The target is mitochondrial alpha-ketoglutarate-dependent dioxygenase alkB homolog 7, from Pancrustacea.

Target sequence: MTVIEDFLNEDEERSLHEEVEPYMRRLRYEFDHWDDAIHGYRETERLHWNTQNASILQRVRDVAFPPGTPQLSLVHVLDLAKEGVIKPHIDSVRFCGNTIAGLSLLSDSVMRLIHEKNREQVVDILLKRRSLYIMRNTARYEFTHEILGNAHSKFGDQIIPRGRRISVICRNEPDTTTETK

Starting nanobody, numbered sequentially along the chain: QVQLVESGGSLVQPGGSLRLSCAASGRLPSNAVMGWFRQAPGKEREFVAAIRWSTGITNYADSAKGRFTLSRDNTKNTVYLQMNSLKPDDTAVYYCAAKRFFLNIDLEDYIKYWGQGTQVTVSS

Predicted complex (target, then binder):
Amino acid sequence: MTVIEDFLNEDEERSLHEEVEPYMRRLRYEFDHWDDAIHGYRETERLHWNTQNASILQRVRDVAFPPGTPQLSLVHVLDLAKEGVIKPHIDSVRFCGNTIAGLSLLSDSVMRLIHEKNREQVVDILLKRRSLYIMRNTARYEFTHEILGNAHSKFGDQIIPRGRRISVICRNEPDTTTETK
Amino acid sequence: QVQLVESGGSLVQPGGSLRLSCAASGRLPSNAVMGWFRQAPGKEREFVAAIRWSTGITNYADSAKGRFTLSRDNTKNTVYLQMNSLKPDDTAVYYCAAKRFFLNIDLEDYIKYWGQGTQVTVSS
């Protein structure tokens, strides 16, 4: 798993935030137990972006996906409230491929990876505001990942305040190499 | 909360066709995934097919590809599984399931809502 700090400058973060915020404000935060893994969130997927933000997202895609990789055209926007929680999970393998590339807006956070079969393998990753993370292969498929809630948000001995966080996430197409004949 | 009700299970001959329905009673979030699992006697429940509620994009298990088609009707909160070229191996109880899109549907622990099941029997 890779983190590129300062992938966005302040103007680029503001540009992304300003484009998504009108749509996010129309959504209610989901706090009911619809999903056991995530609470205090709202989300959408977007195909169309203004010219500046499309260029920013193309930069993400160029760094994260090898040439020729079939990519999902829809970009996931996830807004996690300050009091929201993302519990350990693995992203869909039937609808998403081996690479997840996410921009962190508005807040620092700590992502915790725990190996699904060897629970003693725990890795904490600091996701600084305006950074890009790239999760591939073993980290994508064999580790659960979570975003620590503010009450538990620390990296080593350092407290990492976690406020409202917006993720802008690009993914590639799932593996389709197995077919029934 | 959401309740899922399956219908359409019956006895059919090999090579026949059958259409299953799953109606959701309640509000599905736009990021919902609805899908079908099946369980044959003495076997574990297995994934069959899933559809993204907001986009209509589908994914099929290898055993279903080319024979089954999953579709949705947003106005009725219903998904349909059209099963063609049925084989005896397709005999099972078929369960409708719903969850949030970005969780792995193969992990049953992530599935919040299950239907009660509908029996499909393929025999001569």

All structures and binding effects here are computed, not measured.

## Mutant 1: F102L

The binder with F102L is predicted to match the baseline, the starting design. In CDR3, F102 packs against target E45, H76 and R171, with a backbone hydrogen bond to S92. Leucine keeps the H76 contact and the backbone bond, suggesting that the ring's extra reach is dispensable here. F102 stays.

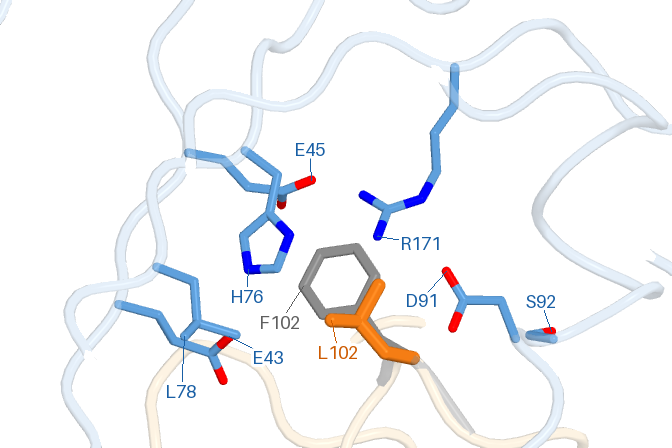
F102L near target E45, H76, S92 and R171, with the old side chain gray, the new one orange and target residues blue. The close-ups each come from a single predicted structure, whose polar contacts are dashed; the text goes by what most predictions agree on, which may be fewer bonds.

## Mutant 2: N59D

On this prediction, N59D would weaken binding. N59 in CDR2 hydrogen-bonds to target R94, including its backbone, and rests against F95. The mutant has no reliable modelled placement. Aspartate cannot donate a hydrogen bond as the amide can, which may outweigh any attraction to the arginine. N59 stays.

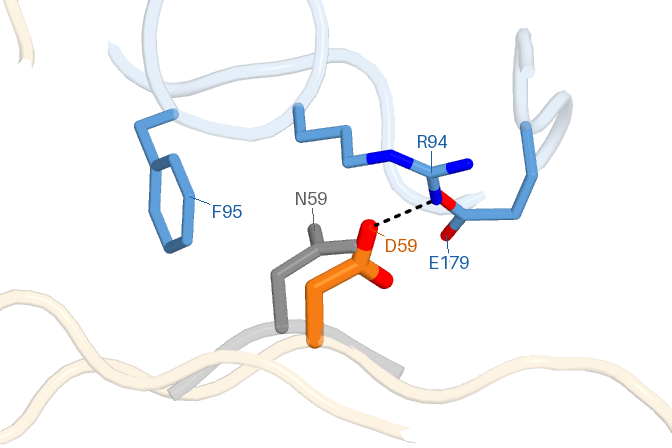
N59D with target R94, F95 and E179.

## Mutant 3: D106N

For D106N, the computed result is a loss relative to the baseline. D106 in CDR3 forms a salt bridge with target R94. The mutant's position is uncertain, but asparagine is similar in size, so the missing charge is the likely cause. D106 stays.

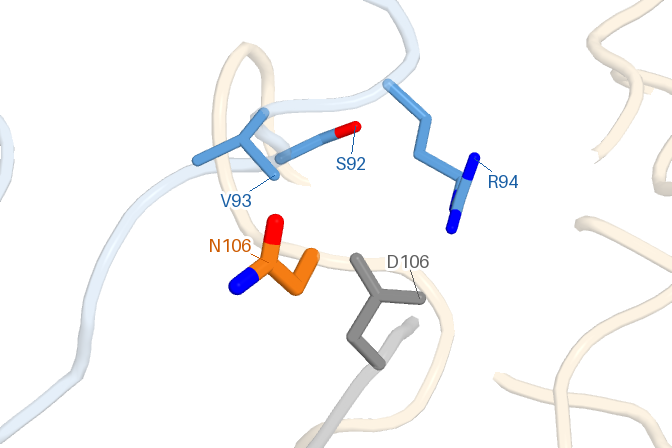
D106N laid onto the earlier design's pose, with target S92, V93 and R94.

## Mutant 4: P29R

Consider P29R, which is expected to worsen binding. P29 in CDR1 lies against target W34, and no dependable pose emerges for the mutant. Proline may both stiffen the loop and give the indole a compact nonpolar neighbour, roles that suit a flexible arginine poorly. P29 stays.

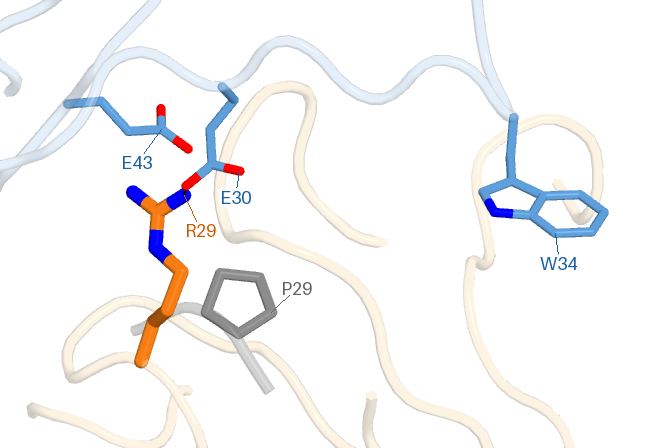
P29R with target E30, W34 and E43.

## Mutant 5: K99F

The binder with K99F is predicted to perform like the baseline. Lysine and phenylalanine at this CDR3 position both only graze target W34. Binder A32 gains contact with W34, and binder F102 with target C96, to no clear benefit. K99 stays.

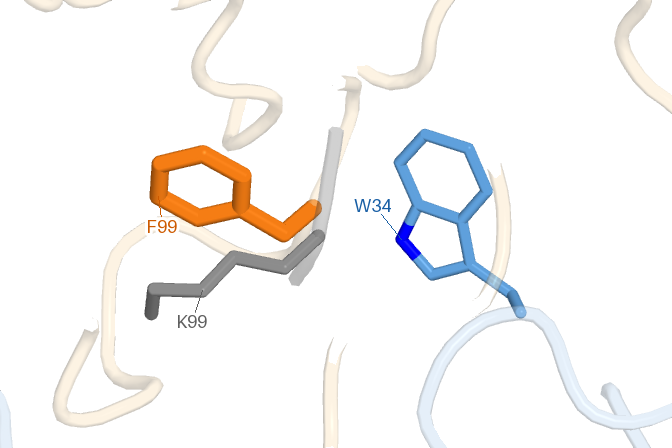
K99F beside target W34.

## Mutant 6: I57V+R100I+F102L

On this prediction, I57V+R100I+F102L would make binding much weaker. In the baseline, CDR2's I57 touches target F95, while CDR3's R100 lies along target W34, I38 and Y41 and forms salt bridges with D35 and E43. The mutant cannot be placed with confidence. F102L was tolerated alone, so suspicion falls on the other mutations or the combination. All are dropped.

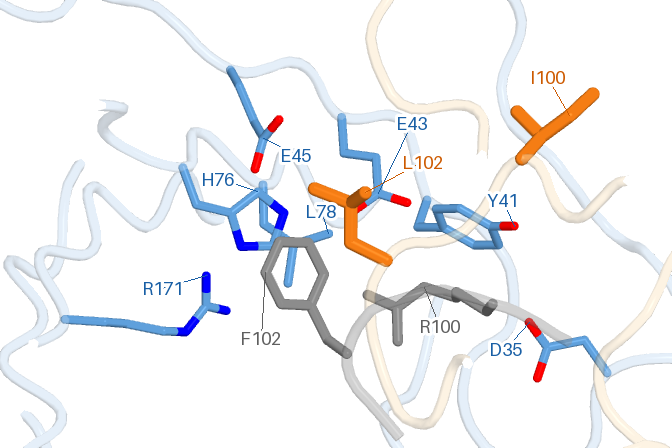
F102L and R100I with target D35, Y41, E43, E45, H76 and R171.

## Mutant 7: F101P

For F101P, the computed result is a large loss against the baseline. F101 in CDR3 packs against target F95 and C96, and the mutant yields no trustworthy pose. Proline removes the aromatic surface and constrains the backbone, possibly displacing neighbouring CDR3 contacts too. F101 stays.

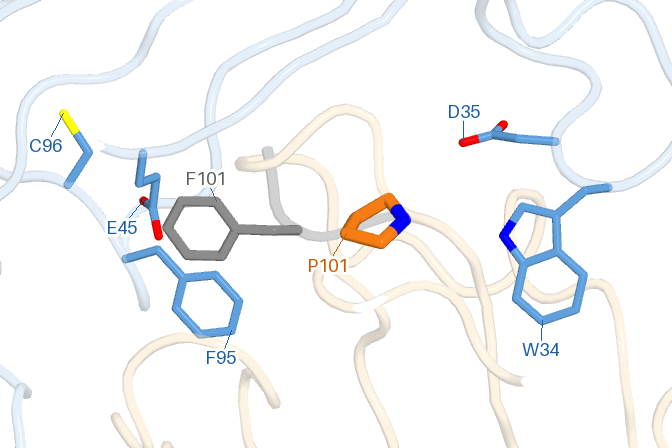
F101P with target E45, F95 and C96.

## Mutant 8: N31D

Consider N31D, which is expected to reduce binding. N31 in CDR1 hydrogen-bonds to target E43. The mutant's binding mode is unresolved, but replacing a donor with a negative charge beside a glutamate plausibly causes repulsion. N31 stays.

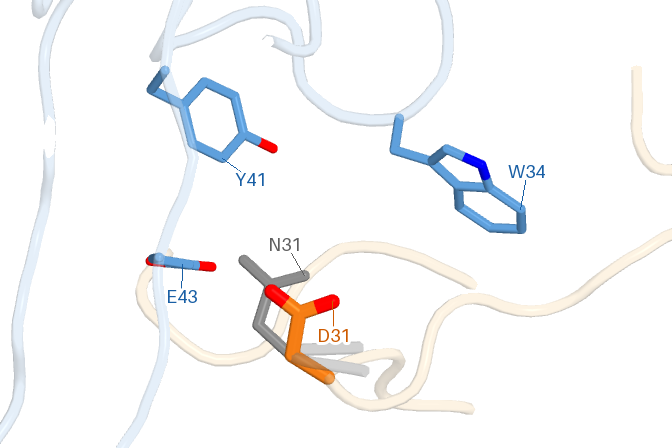
N31D with target W34, Y41 and E43.

## Mutant 9: Y110R

The binder with Y110R is predicted to outbind the baseline. Y110 in CDR3 rests on target H89, whereas arginine hydrogen-bonds to the backbone of target P88. Its long side chain suits reaching a loop carbonyl, which may explain the gain in this setting. This mutant becomes the baseline.

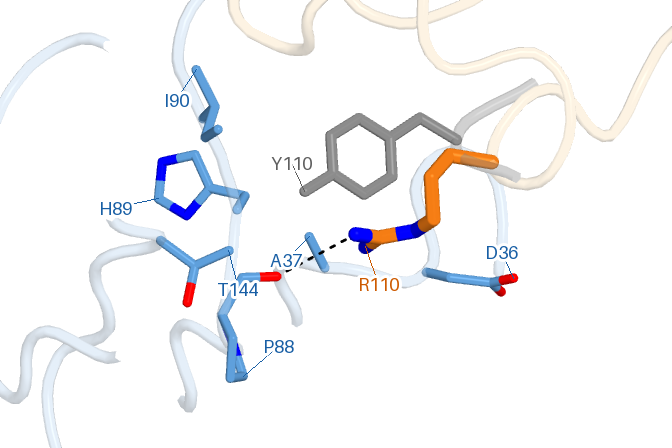
Y110R with target P88, H89 and I90.

## Mutant 10: S54R+K99L+F101W

On this prediction, S54R+K99L+F101W would strengthen binding. In CDR2, S54 hardly reaches target E45, while arginine forms a salt bridge with it and hydrogen-bonds to its backbone. L99, like the lysine, only brushes target W34. W101 trades target F95 and C96 for E45, H76 and R171, as binder F102 leaves E45 and R171 and picks up target I38.

Charge pairing and the broader ring could both help, but no mutation can be credited alone. All three enter the baseline.

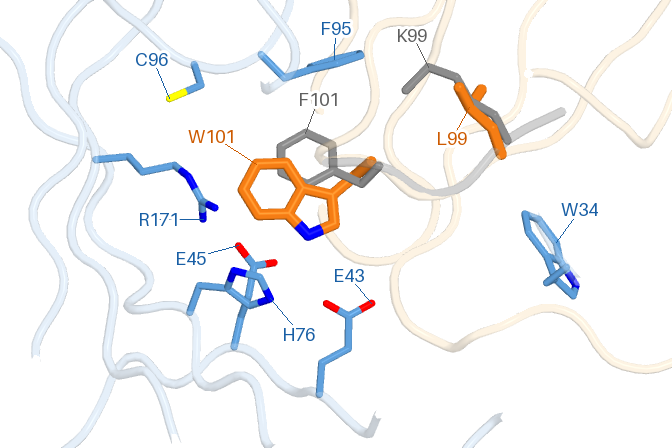
F101W and K99L with target W34, E45, H76, F95 and R171.

## Mutant 11: N104D

For N104D, the computed result is parity with the baseline. N104 in CDR3 now sits loosely by target I90, S92 and V93. Aspartate restores a backbone hydrogen bond to I90 present in the starting design, but binder R54 loses its salt bridge to target E45. These shifts may cancel. N104 stays.

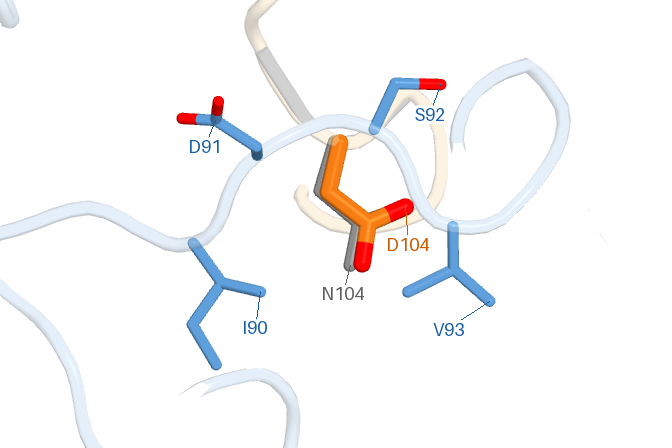
N104D with target I90, D91, S92 and V93.

## Mutant 12: R110Y

Consider the reversion R110Y, which is expected to leave binding unchanged. Tyrosine gives up the bond to target P88 and returns to H89, while binder N104 and K112 gain hydrogen bonds to the backbones of target I90 and H33. Arginine's earlier advantage thus seems to depend on context. R110 stays.

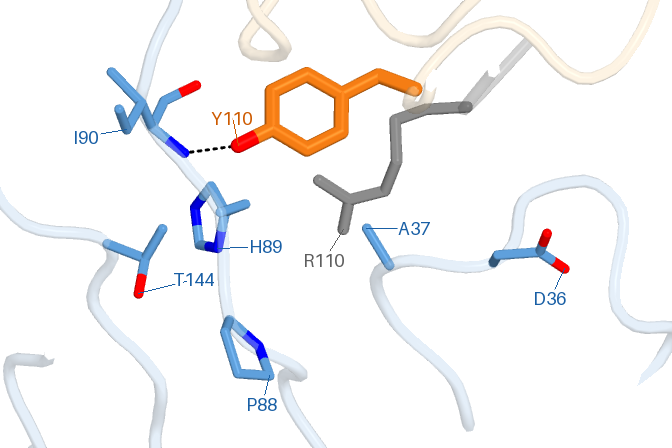
R110Y with target P88, H89 and I90.

## Mutant 13: D109N

The binder with D109N is predicted to equal the baseline. Neither residue at this CDR3 position keeps steady contact with the target, so the charge probably matters little. Binder R54 again loses its salt bridge to target E45 without evident cost. D109 stays.

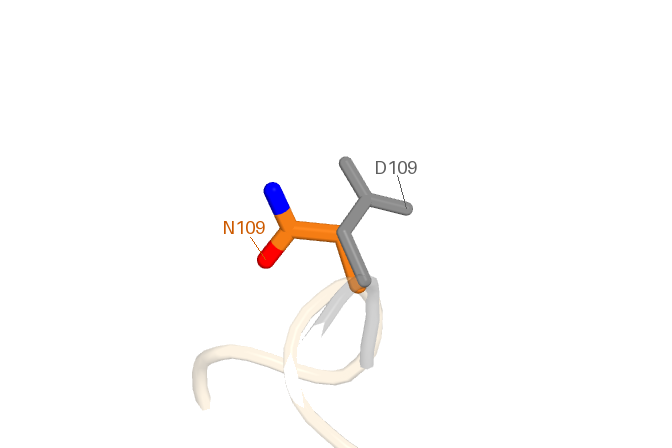
D109N, with no target residue close enough to draw.

## Mutant 14: L103N

On this prediction, L103N would make no real difference to binding. L103 in CDR3 fits against target D35, A37 and H89. Asparagine exchanges that packing for a hydrogen bond to D35, apparently an even trade at a partly polar site. L103 stays.

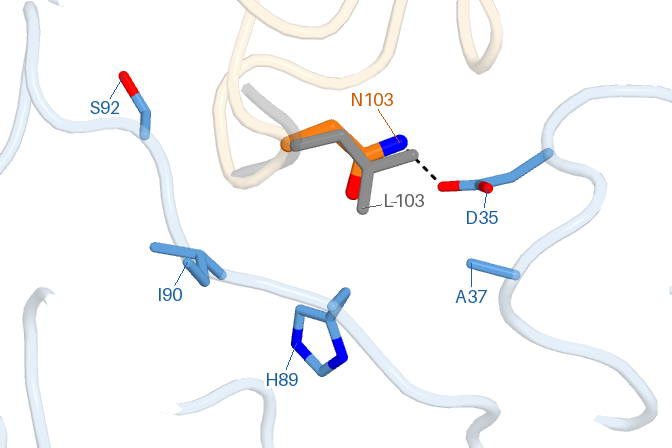
L103N with target D35, A37 and H89.

## Mutant 15: R54K

For R54K, the computed result is level with the baseline. Lysine keeps the hydrogen bond to the backbone of target E45, but loses the salt bridge and packing. A long, positive donor seems sufficient here. R54 stays.

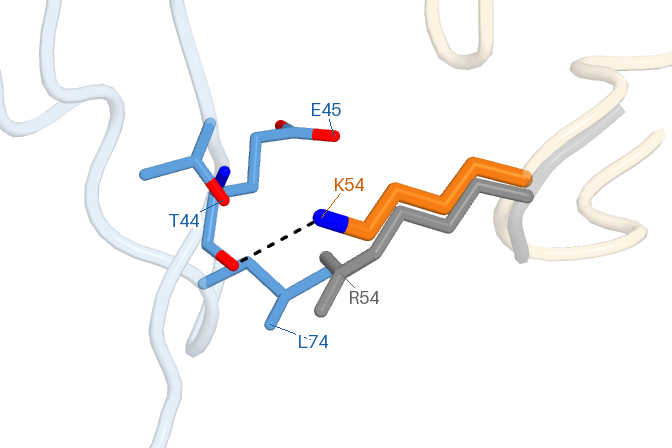
R54K with target T44, E45 and L74.

## Mutant 16: R100L

Consider R100L, which is expected to improve binding. Leucine retains arginine's packing against target W34, D35 and Y41, while losing the D35 salt bridge and a hydrogen bond to Y41. Binder R54 gains a salt bridge to target E43, and binder N104 settles against target I90.

Leucine may supply the useful packing without the cost of partly burying a charge. The earlier R100I came with other mutations and branches closer to the backbone, so it is no direct comparison. This mutant becomes the baseline.

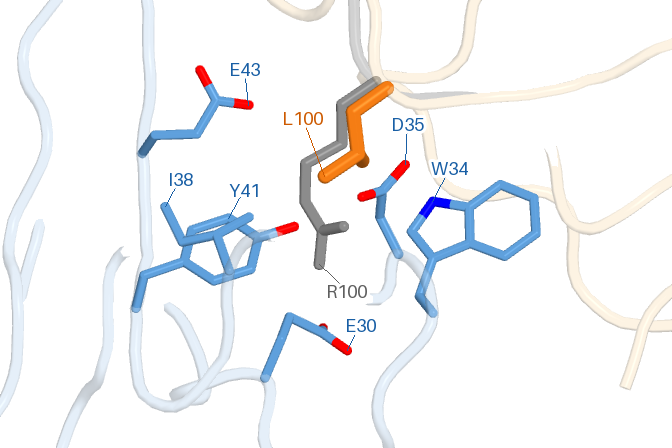
R100L with target W34, D35, Y41 and E43.

## Mutant 17: F102Y

The binder with F102Y is predicted to underperform the baseline. F102 now nestles among target I38, E43, H76 and L78. Tyrosine hydrogen-bonds to E43 but loses L78. Binder R54 also loses its salt bridges to target E43 and E45, and binder W101 leaves target H76. The hydroxyl may disturb more than its bond repays. F102 stays.

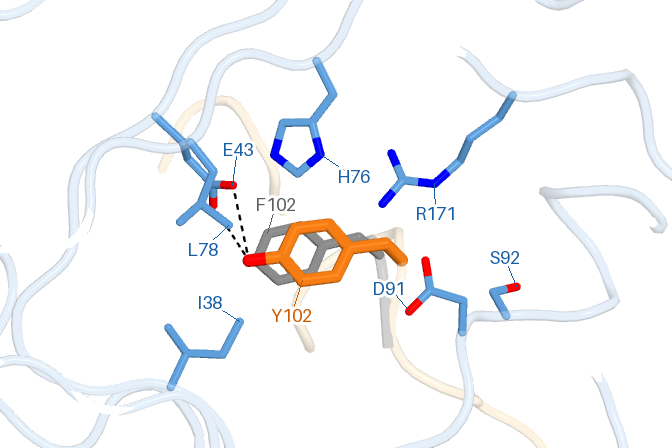
F102Y with target I38, E43, H76 and L78.

## Mutant 18: L103F

On this prediction, L103F would make binding stronger. Phenylalanine keeps leucine's contacts with target D35, A37 and H89 and extends to I38. Binder R27 also engages target W34, and binder N104 meets target V93. Since leucine and asparagine fared alike, the ring's greater reach is a plausible source of the gain. The mutation is kept.

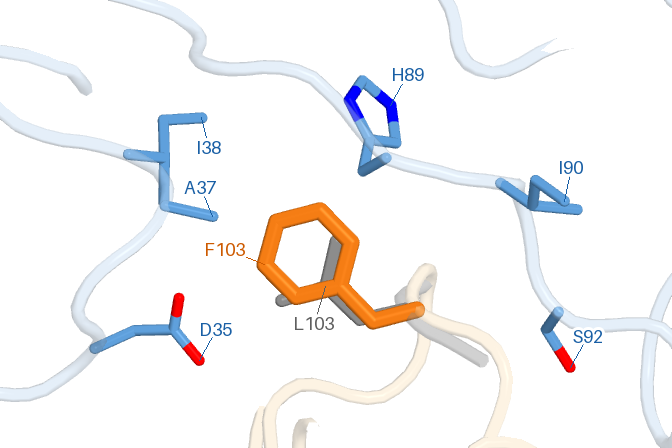
L103F with target D35, A37, I38 and H89.

## What this target wants

The best design carries S54R+K99L+R100L+F101W+L103F+Y110R. It has a confidently modelled interface and is predicted to bind far better than the start.

Final sequence: QVQLVESGGSLVQPGGSLRLSCAASGRLPSNAVMGWFRQAPGKEREFVAAIRWRTGITNYADSAKGRFTLSRDNTKNTVYLQMNSLKPDDTAVYYCAALLWFFNIDLEDRIKYWGQGTQVTVSS

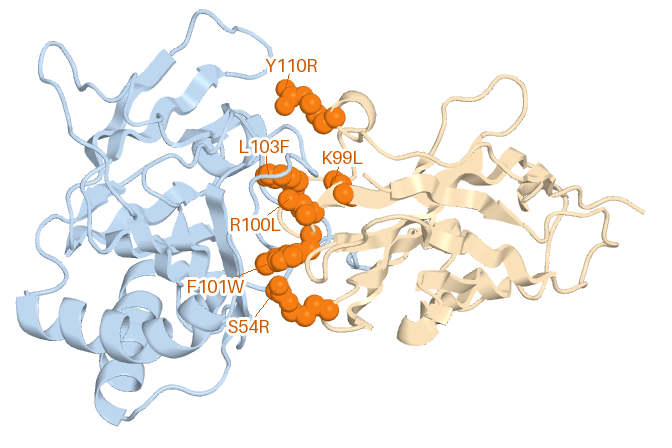
The final complex, with the target pale blue, the binder pale orange and side chains that differ from the start as orange spheres.

The predictions favor a hydrophobic CDR3 core at binder positions 100 to 103: leucine against target W34 and D35, tryptophan against E45 and H76, and phenylalanines on I38. Binder P29 and Y113 also cover target W34, while binder V33, A50 and I57 surround target F95.

Around this core, they favor matched polar partners. Binder N31, R52 and R54 offer donors or positive charge to target E43 and E45, and binder N59 and D106 hold target R94. Backbone bonds from binder 102 and 104 anchor target S92 and I90. Binder positions 99, 109 and 110 appear more forgiving.

The predictions argue against aspartate at binder 31 or 59, removing the charge at 106, arginine at 29, proline at 101 and a hydroxyl on the ring at 102.